Designing an antibody Fv against a Corynebacterium primase C-terminal 1 domain-containing protein

This site posed a problem of mixed chemistry. Its helices placed aromatic and aliphatic side chains among arginines, acids and amides, so a binder had to cover greasy surface without stranding polar groups.

Target: MWGETHPAEAAYYANIAVHRGWHVAADRAMGYLANTGREFTADDLRRLLDQAGDPTTPNAYGGLLMAWSRRGIIRKTGYRCSTQPKRHGGVNAVWVGTK

Starting Fv: VH: EVQLVQSGPELKKPGASVKVSCKASGYSSTIIVMNWVRQAPGQGLEWMGWIIKLFSQPTYADDFKGRFVFSLDTSVSTAYLQISSLKAEDTAVYYCERGLSNDNWGQGTLVTVSS VL: DIQVTQSPSSLSASVGDRVTITCITSTDTGKLVNWYQQKPGKVPKLLISGATTLNPGVPSRFSGSGSGTDFTLTISSLQPEDVATYYCLQFRRSQFTFGQGTKVEIK

Modelled complex:
Amino acid sequence: MWGETHPAEAAYYANIAVHRGWHVAADRAMGYLANTGREFTADDLRRLLDQAGDPTTPNAYGGLLMAWSRRGIIRKTGYRCSTQPKRHGGVNAVWVGTK
Amino acid sequence: EVQLVQSGPELKKPGASVKVSCKASGYSSTIIVMNWVRQAPGQGLEWMGWIIKLFSQPTYADDFKGRFVFSLDTSVSTAYLQISSLKAEDTAVYYCERGLSNDNWGQGTLVTVSS
Amino acid sequence: DIQVTQSPSSLSASVGDRVTITCITSTDTGKLVNWYQQKPGKVPKLLISGATTLNPGVPSRFSGSGSGTDFTLTISSLQPEDVATYYCLQFRRSQFTFGQGTKVEIK
């Protein structure tokens, strides 16, 4: 069990403990995004969850996506490069709902 | 706190159209996602679909593709459900539900279709 | 298409009884199941999100469990105000689907 907890997942669970309303909104957002048939990124997730408030950890969105992926709900399809590259290469993972 | 207030009951004849409104009011009343749920008299709940502000196209459950149209007017924080070519089996209470951080349901709108 | 079957369709129990309602989905939904309560004449109310997370303000006698295809809502000690119809909703696959509902009454 302990060997299956990715650091990003741990950050997600820590955020749930602090922002319990955010967890409810996050589960619902995943349901919408995974069922649109469209590709999405963490930025799409952030925009949907903006009304739920910000998480206390910078990895909360990444942690949520990793948790969903490990549960088989979404899968990574590639990366999307930024049109305005940052100094360390602005790439966003691209996700889609499974099955 | 956000409140969802739906338009009043409608009595329509078969073949007519109806447009149900669902207005969000209060602090943080911006509509990002709005869901629609149907409940025919004495029956269970049916999830009709949703509209997401970020996407140009709503998502409909299979039984609701065609005559049912969801739309948003964000300038007045209002979501709409339009049903065309009304049939008797469209008689139901229609709920809007703002389904992210708060479990907010509108009060429901009874649409009655009879000749 | 995904089927969601609740059992029982209705039940009658005494105040203080432990009540268990089950929800079975035809396909793996992970933990993407919610439970709703609809009291007579009222709008539905979210009780449990993500199979197990108690919604704020919901009494602690309510709990949810399960993952995959088998989900359970439990009322540890039934109270008179719990008379309602209870619905599970799967929100992982293709389109969101409610179970047919479970009507709970007091003997």
């Amino acid at each position: 069990m302990w060997g299956e907890t990715h650091p990003a997942e741990a950050a997600y669970y820590a955020n749930i403990a602090v922002h319990r309303g955010w967890h409810v909104a996050a589960d619902r957002a995943m349901g919408y995004l995974a069922n649109t048939g469209r590709e999405f990124t963490a930025d799409d997730l952030r925009r949907l969850l903006d009304q739920a408030g910000d998480p206390t950890t910078p990895n909360a969105y990444g942690g949520l996506l990793m948790a969903w992926s490990r549960r088989g709900i979404i899968r990574k399809t590639g990366y999307r490069c930024s049109t305005q590259p940052k100094r360390h290469g602005g790439v966003n993972a691209v996700w889609v709902g499974t099955k | 706190e956000v409140q969802l207030v739906q338009s009043g009951p409608e009595l329509k004849k078969p073949g007519a159209s109806v447009k149900v409104s669902c207005k969000a009011s209060g602090y943080s009343s911006t509509i990002i996602v709005m869901n629609w749920v149907r409940q025919a008299p004495g029956q269970g709940l049916e999830w009709m679909g949703w509209i997401i502000k970020l996407f140009s196209q709503p998502t409909y459950a299979d039984d609701f593709k065609g005559r049912f149209v969801f739309s948003l007017d964000t300038s007045v924080s209002t979501a709409y459900l339009q049903i065309s070519s009304l049939k008797a089996e469209d008689t139901a209470v229609y709920y809007c539900e703002r389904g992210l951080s708060n479990d907010n349901w509108g009060q429901g709108t009874l649409v009655t279709v009879s000749s | 298409d995904i089927q969601v079957t609740q059992s029982p369709s209705s039940l009658s129990a005494s105040v203080g009884d432990r009540v268990t309602i089950t929800c079975i989905t035809s396909t793996d939904t992970g933990k993407l199941v919610n439970w709703y309560q609809q009291k007579p004449g009222k709008v539905p109310k979210l009780l449990i999100s993500g199979a197990t997370t108690l919604n704020p303000g919901v009494p602690s006698r309510f709990s949810g469990s399960g993952s995959g295809t088998d989900f359970t809502l439990t009322i540890s000690s039934l109270q008179p105000e719990d008379v309602a119809t209870y619905y599970c909703l799967q929100f992982r696959r293709s389109q969101f689907t409610f179970g047919q509902g479970t009507k709970v009454e007091i003997k």

Residues are numbered sequentially along each chain, not by an antibody scheme. All structures and effects on binding here were computed, not measured at the bench. The parent in each trial was the best design up to then.

Trial 1. Heavy-chain R98S+L100I was combined with light-chain F96L. R98 had grazed target Q51, L100 had rested against R28, A29, Y32 and L48, and F96 had covered G31 and Y32. The variant was predicted to bind less tightly than the parent and was dropped. It could not be placed reliably. Reshaping two hydrophobic contacts around target Y32 may have hurt, but no mutation was isolated.

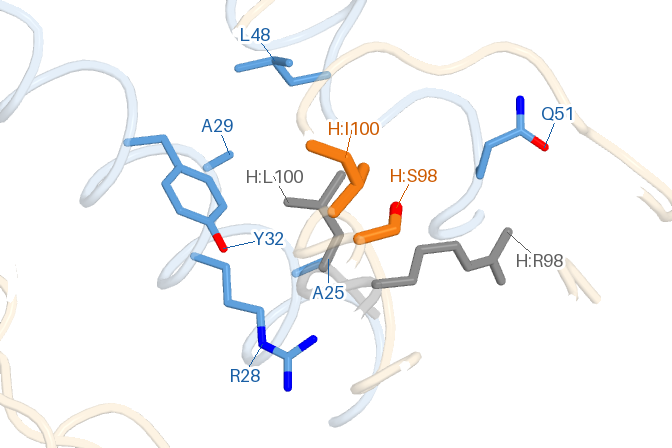
Heavy-chain R98S+L100I near target R28, Y32, L48 and Q51, with old side chains gray, new ones orange and target residues blue. The close-ups each come from a single predicted structure, whose polar contacts are dashed; the text counts only contacts that most of the models share.

Trial 2. Heavy-chain V33Y+G99I came with light-chain F91W. V33 had touched target Y32, the G99 backbone had hydrogen-bonded to R28, and F91 had contacted D27 and, through its backbone, N35. The prediction was a regression from the parent. No dependable pose emerged, and since all three replacements were larger, crowding was a plausible cause.

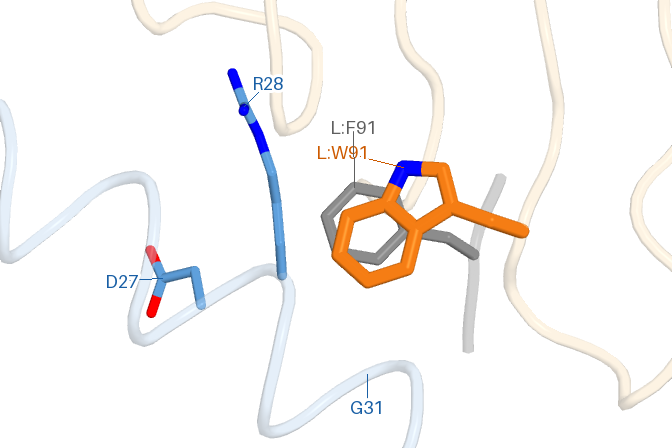
Light-chain F91W beside target D27, R28 and G31.

Trial 3. The mutations were heavy-chain I52L+S101Q+D103I. I52 had only brushed target Y32, T36 and L48, S101 had brushed Q51 and A52, and D103 had no consistent contact. Modelled association seemed to improve, and this became the parent. L52 settled against target Y32, Q101 reached G21 and A52, and I103 met R28, although heavy-chain G99 lost its bond to R28. Firmer packing probably outweighed that loss, with the credit shared among the three.

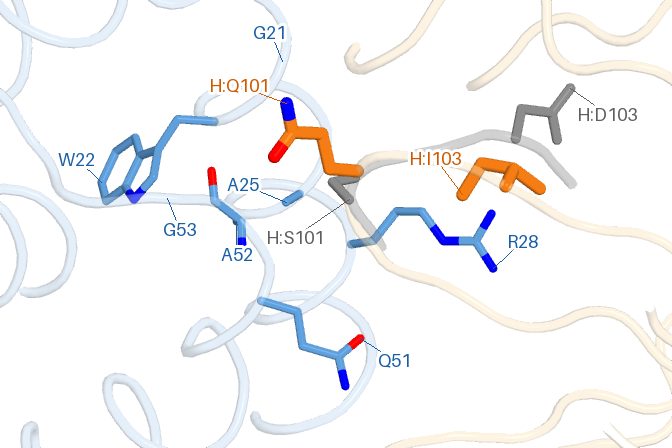
Heavy-chain S101Q+D103I with target G21, R28 and A52.

Trial 4. Heavy-chain E97W was paired with light-chain T53H+L54Y. E97 had formed a salt bridge with target R28, T53 had touched and hydrogen-bonded to H23, and L54 had skimmed R20. So mutated, the Fv was expected to bind far less strongly, and the parent stayed. The complex was too uncertain to read. Losing the charge partner of R28 was an obvious suspect, though the bulkier light-chain residues could also have contributed.

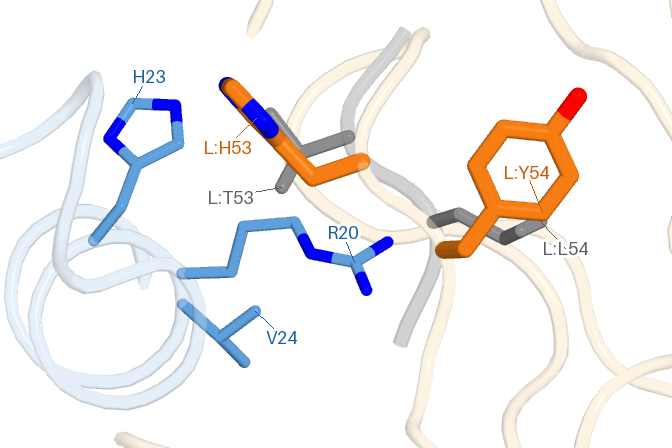
Light-chain T53H+L54Y laid onto the parent's pose, near target R20, H23 and V24.

Trial 5. Heavy-chain I32P came with light-chain G30N. I32 had lain against target L48 and Q51, while G30 had no lasting contact. The pair made predicted binding stronger and was carried forward. P32 met target Q51 and A52, and N30 touched I73 and hydrogen-bonded to both the backbone and side chain of R71. Heavy-chain G99 regained its R28 bond, while heavy-chain F55 and Q101 lost contact with T36 and A52, respectively. The amide likely added a polar anchor and proline may have stiffened CDR-H1, but neither was tested alone.

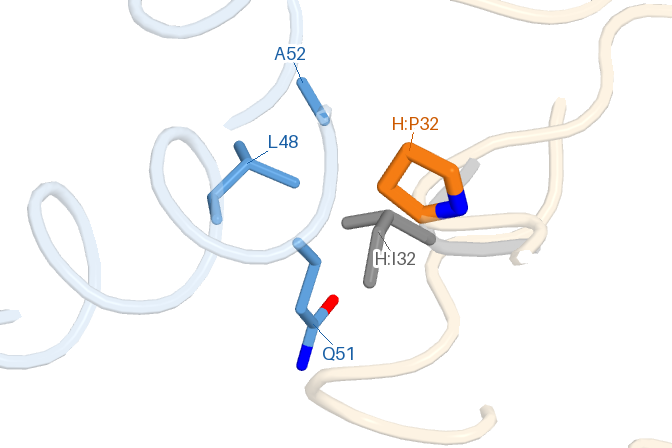
Heavy-chain I32P next to target L48, Q51 and A52.

Trial 6. Light-chain F96W changed a CDR-L3 residue that, in the current parent, leaned on target N35. The mutation favored binding in the model and was kept. W96 lay over target G31 and Y32, and heavy-chain F55 recovered T36, although a few contacts elsewhere lapsed. Glycine leaves a shallow patch on a helix, which the broader indole probably covered better than a phenyl ring.

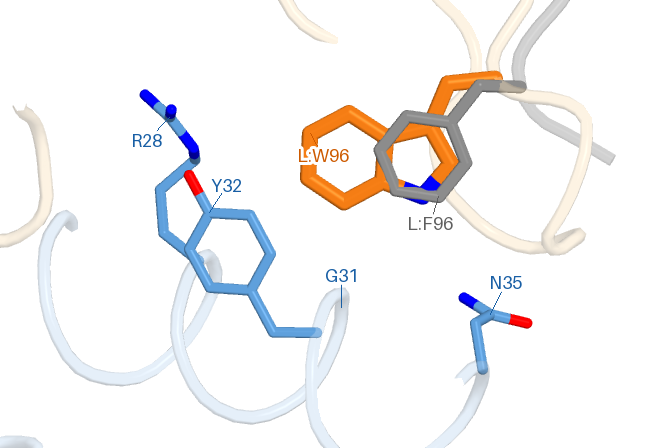
Light-chain F96W with target R28, G31, Y32 and N35.

Trial 7. Heavy-chain V33S+G99L altered two neighbors of target Y32. V33 had touched that residue, and the G99 backbone had hydrogen-bonded to both it and R28. The variant was predicted to bind far less tightly than the parent and was discarded. No trustworthy pose was found. Removing a hydrophobic contact while adding bulk nearby may have spoiled the fit around the tyrosine.

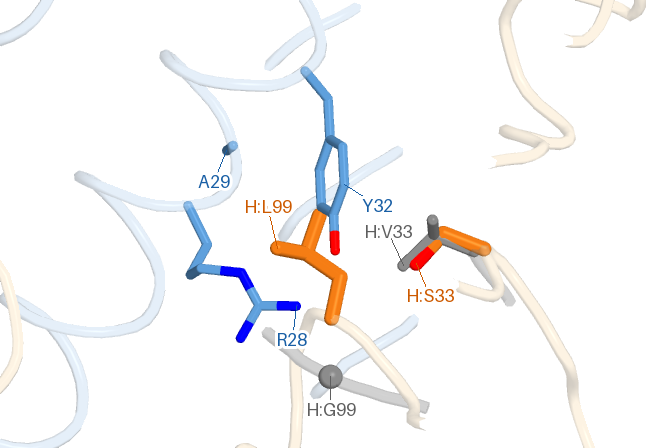
Heavy-chain V33S+G99L laid onto the parent's pose, beside target R28, A29 and Y32.

Trial 8. Heavy-chain V33S was joined by light-chain R92F+S94V. V33 had contacted target Y32, while R92 had touched I73 and hydrogen-bonded to T98 and the K99 backbone. The R92 and S94 backbones had both bonded to N35. The computed result was a step down, so the parent stood. S33 still met target Y32, F92 still met I73, and the N35 bonds survived. However, F92 made no bonds to T98 or K99, and light-chain R93 also lost its K99 bond. Losing this polar attachment plausibly contributed.

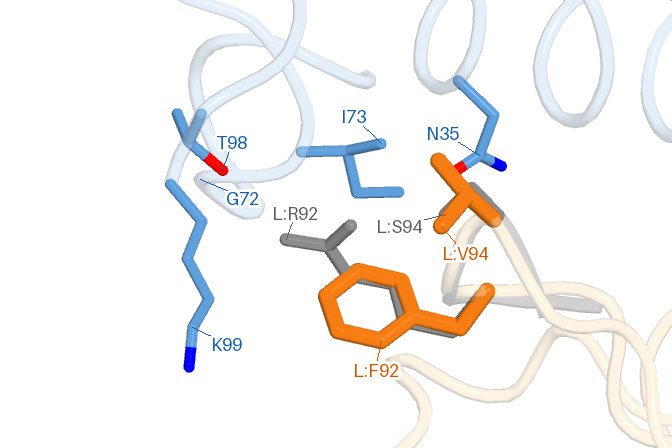
Light-chain R92F+S94V among target N35, I73, T98 and K99.

Trial 9. Heavy-chain S28T was paired with light-chain S94V. S28 had no regular target contact, while S94 had sat against N35 and bonded to it through the backbone. Predicted association deteriorated sharply, and the pair was rejected. T28 grazed target Q51, V94 kept the N35 interactions, and light-chain L32 lost touch with W68. These small shifts did not explain so large a drop.

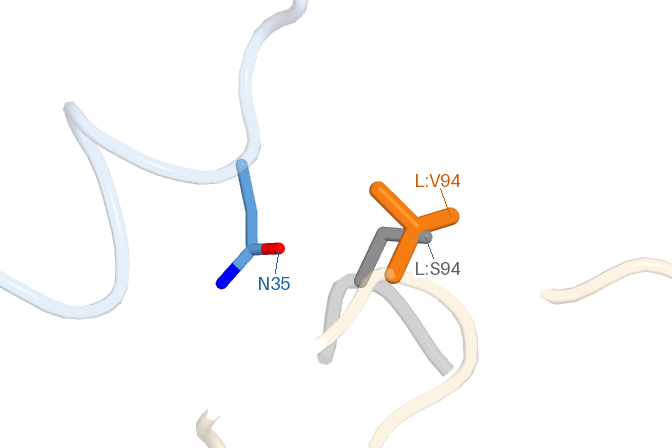
Light-chain S94V beside target N35.

Trial 10. Heavy-chain G99L was tried alone, at the CDR-H3 position whose backbone had bonded to target R28 and Y32. The Fv was expected to bind less strongly, and glycine stayed. L99 touched target A25, R28 and Y32, but the backbone bonds vanished and heavy-chain L100 lost R28 and A29. New hydrogen bonds from heavy-chain S28 to Q51 and light-chain S49 to D27 apparently did not compensate. Glycine probably let the loop approach the helix closely, consistent with trials 2 and 7.

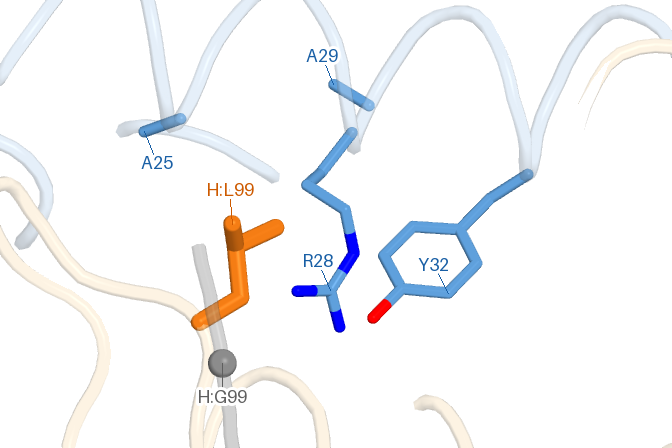
Heavy-chain G99L with target A25, R28, A29 and Y32.

Trial 11. Heavy-chain S28T+L54I came with light-chain R92F. S28 had no stable contact, L54 had rested on target D44, R47 and L48, and R92 had engaged N35, I73, T98 and K99. The combination made predicted binding weaker and was not kept. T28 stayed clear of the target and I54 retained the leucine's partners. F92 again lacked the T98 and K99 bonds, though light-chain R93 picked up T98. The light chain also lost an N30 bond to target R71 and its L54 and P56 contacts with R20, suggesting a looser grip overall.

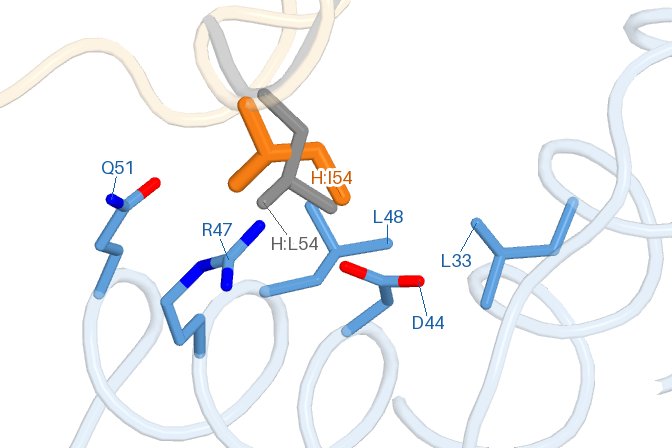
Heavy-chain L54I near target D44, R47 and L48.

Trial 12. Light-chain N55S changed a CDR-L2 residue that had just skimmed target R20 and V24. It had an essentially neutral influence on predicted binding, and the parent was retained. S55 still brushed R20, so either small polar residue seemed acceptable at this edge.

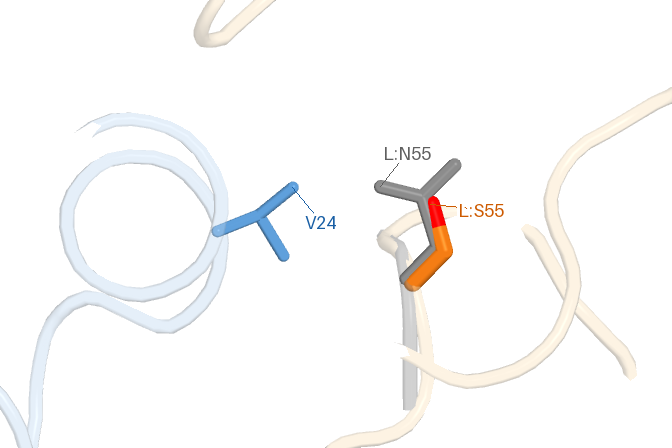
Light-chain N55S near target V24.

Trial 13. Heavy-chain G99L+L100S was combined with light-chain N55S. G99 had bonded to target R28 and Y32, L100 had covered A25, R28, A29, Y32 and L48, and N55 had grazed R20 and V24. The variant was predicted to bind less tightly than the parent and was set aside. L99 took over much of the L100 patch but lacked the backbone bonds, S100 only brushed A25 and A52, and S55 skimmed R20. Heavy-chain R98 and Q101 gained contacts with target Q51 and W22, respectively. Even so, moving the leucine one position apparently could not replace the original glycine-leucine pair.

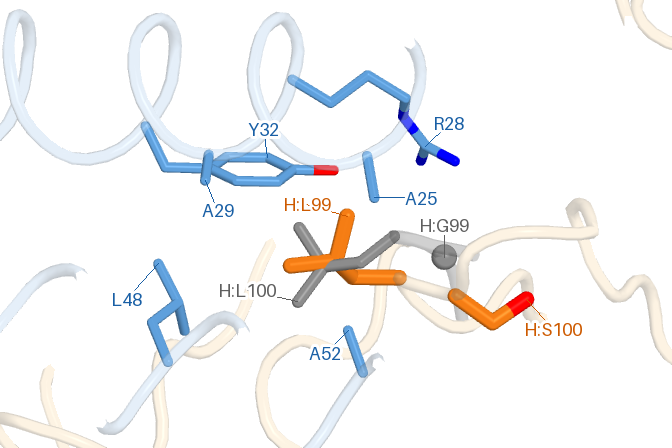
Heavy-chain G99L+L100S among target A25, R28, Y32, L48 and A52.

Trial 14. Light-chain K31G removed a CDR-L1 side chain that had made only glancing contact with target R71. The prediction was little or no change, and the parent stayed. G31 had no persistent contact, suggesting that the lysine had contributed little.

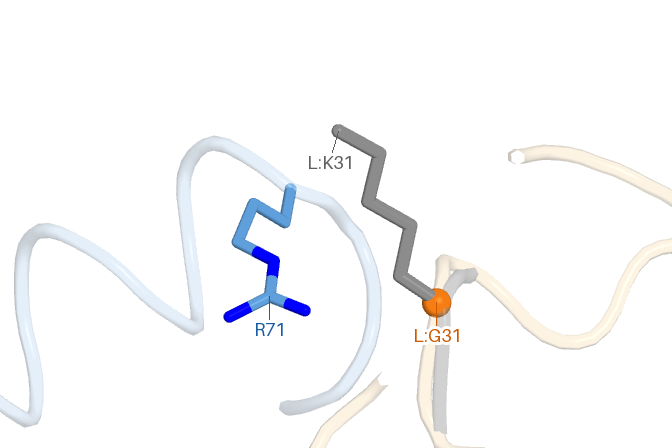
Light-chain K31G near target R71.

Trial 15. Light-chain S49F changed a framework residue that had sat against target V24. Modelled association seemed to deteriorate, and serine was retained. F49 touched V24 and D27, but light-chain T53 lost its H23 hydrogen bond and R20 contact, and light-chain P56 lost G21. The ring probably nudged CDR-L2 away from the helix.

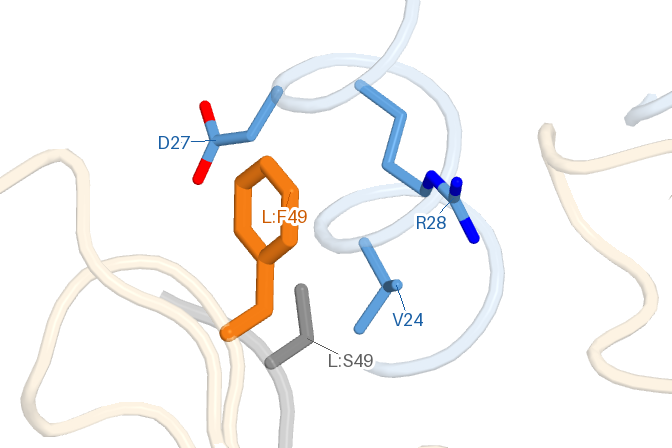
Light-chain S49F with target V24, D27 and R28.

The best design was the trial 6 variant, carrying heavy-chain I32P+I52L+S101Q+D103I and light-chain G30N+F96W. It was predicted to bind far better than the starting Fv, with moderate confidence in the interface. The contact between heavy-chain I103 and target R28 did not persist in this model.

Final Fv: VH: EVQLVQSGPELKKPGASVKVSCKASGYSSTIPVMNWVRQAPGQGLEWMGWILKLFSQPTYADDFKGRFVFSLDTSVSTAYLQISSLKAEDTAVYYCERGLQNINWGQGTLVTVSS VL: DIQVTQSPSSLSASVGDRVTITCITSTDTNKLVNWYQQKPGKVPKLLISGATTLNPGVPSRFSGSGSGTDFTLTISSLQPEDVATYYCLQFRRSQWTFGQGTKVEIK

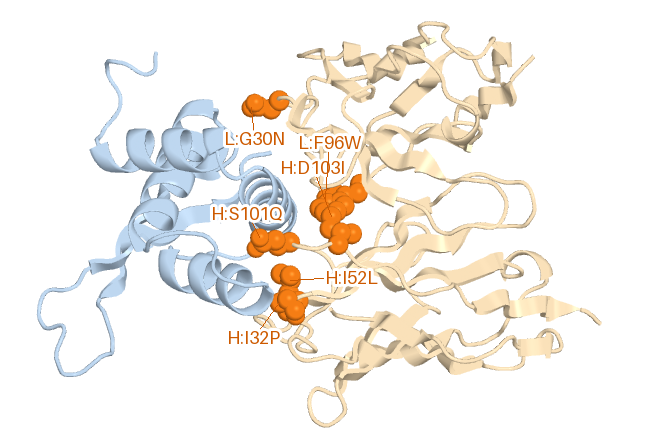
The final complex, with the target pale blue, the binder pale orange and side chains differing from the start shown as orange spheres.

The predictions favored a binder centered on target R28, G31, Y32 and N35. Around Y32 they favored hydrophobic side chains at heavy-chain V33, W50, L52 and L100, with a hydrogen bond from heavy-chain N35. Target R28 was met by the acid of heavy-chain E97 and the backbone of G99. The best single-mutation evidence supported that glycine, a broad aromatic at light-chain 96 and a small residue at light-chain 49.

At the rim, the favored design covered target L48 and L33 with heavy-chain L54 and F55. It used light-chain hydrogen bonders: N30 for target R71, T53 for H23, R92 for T98 and K99, and the CDR-L3 backbone for N35. Light-chain 31 and 55 tolerated the smaller residues tried. The predictions argued against bulk at heavy-chain 99 or light-chain 49 and, less conclusively, against replacing heavy-chain V33, E97 or L100 or light-chain R92 or S94, which were only changed in combinations.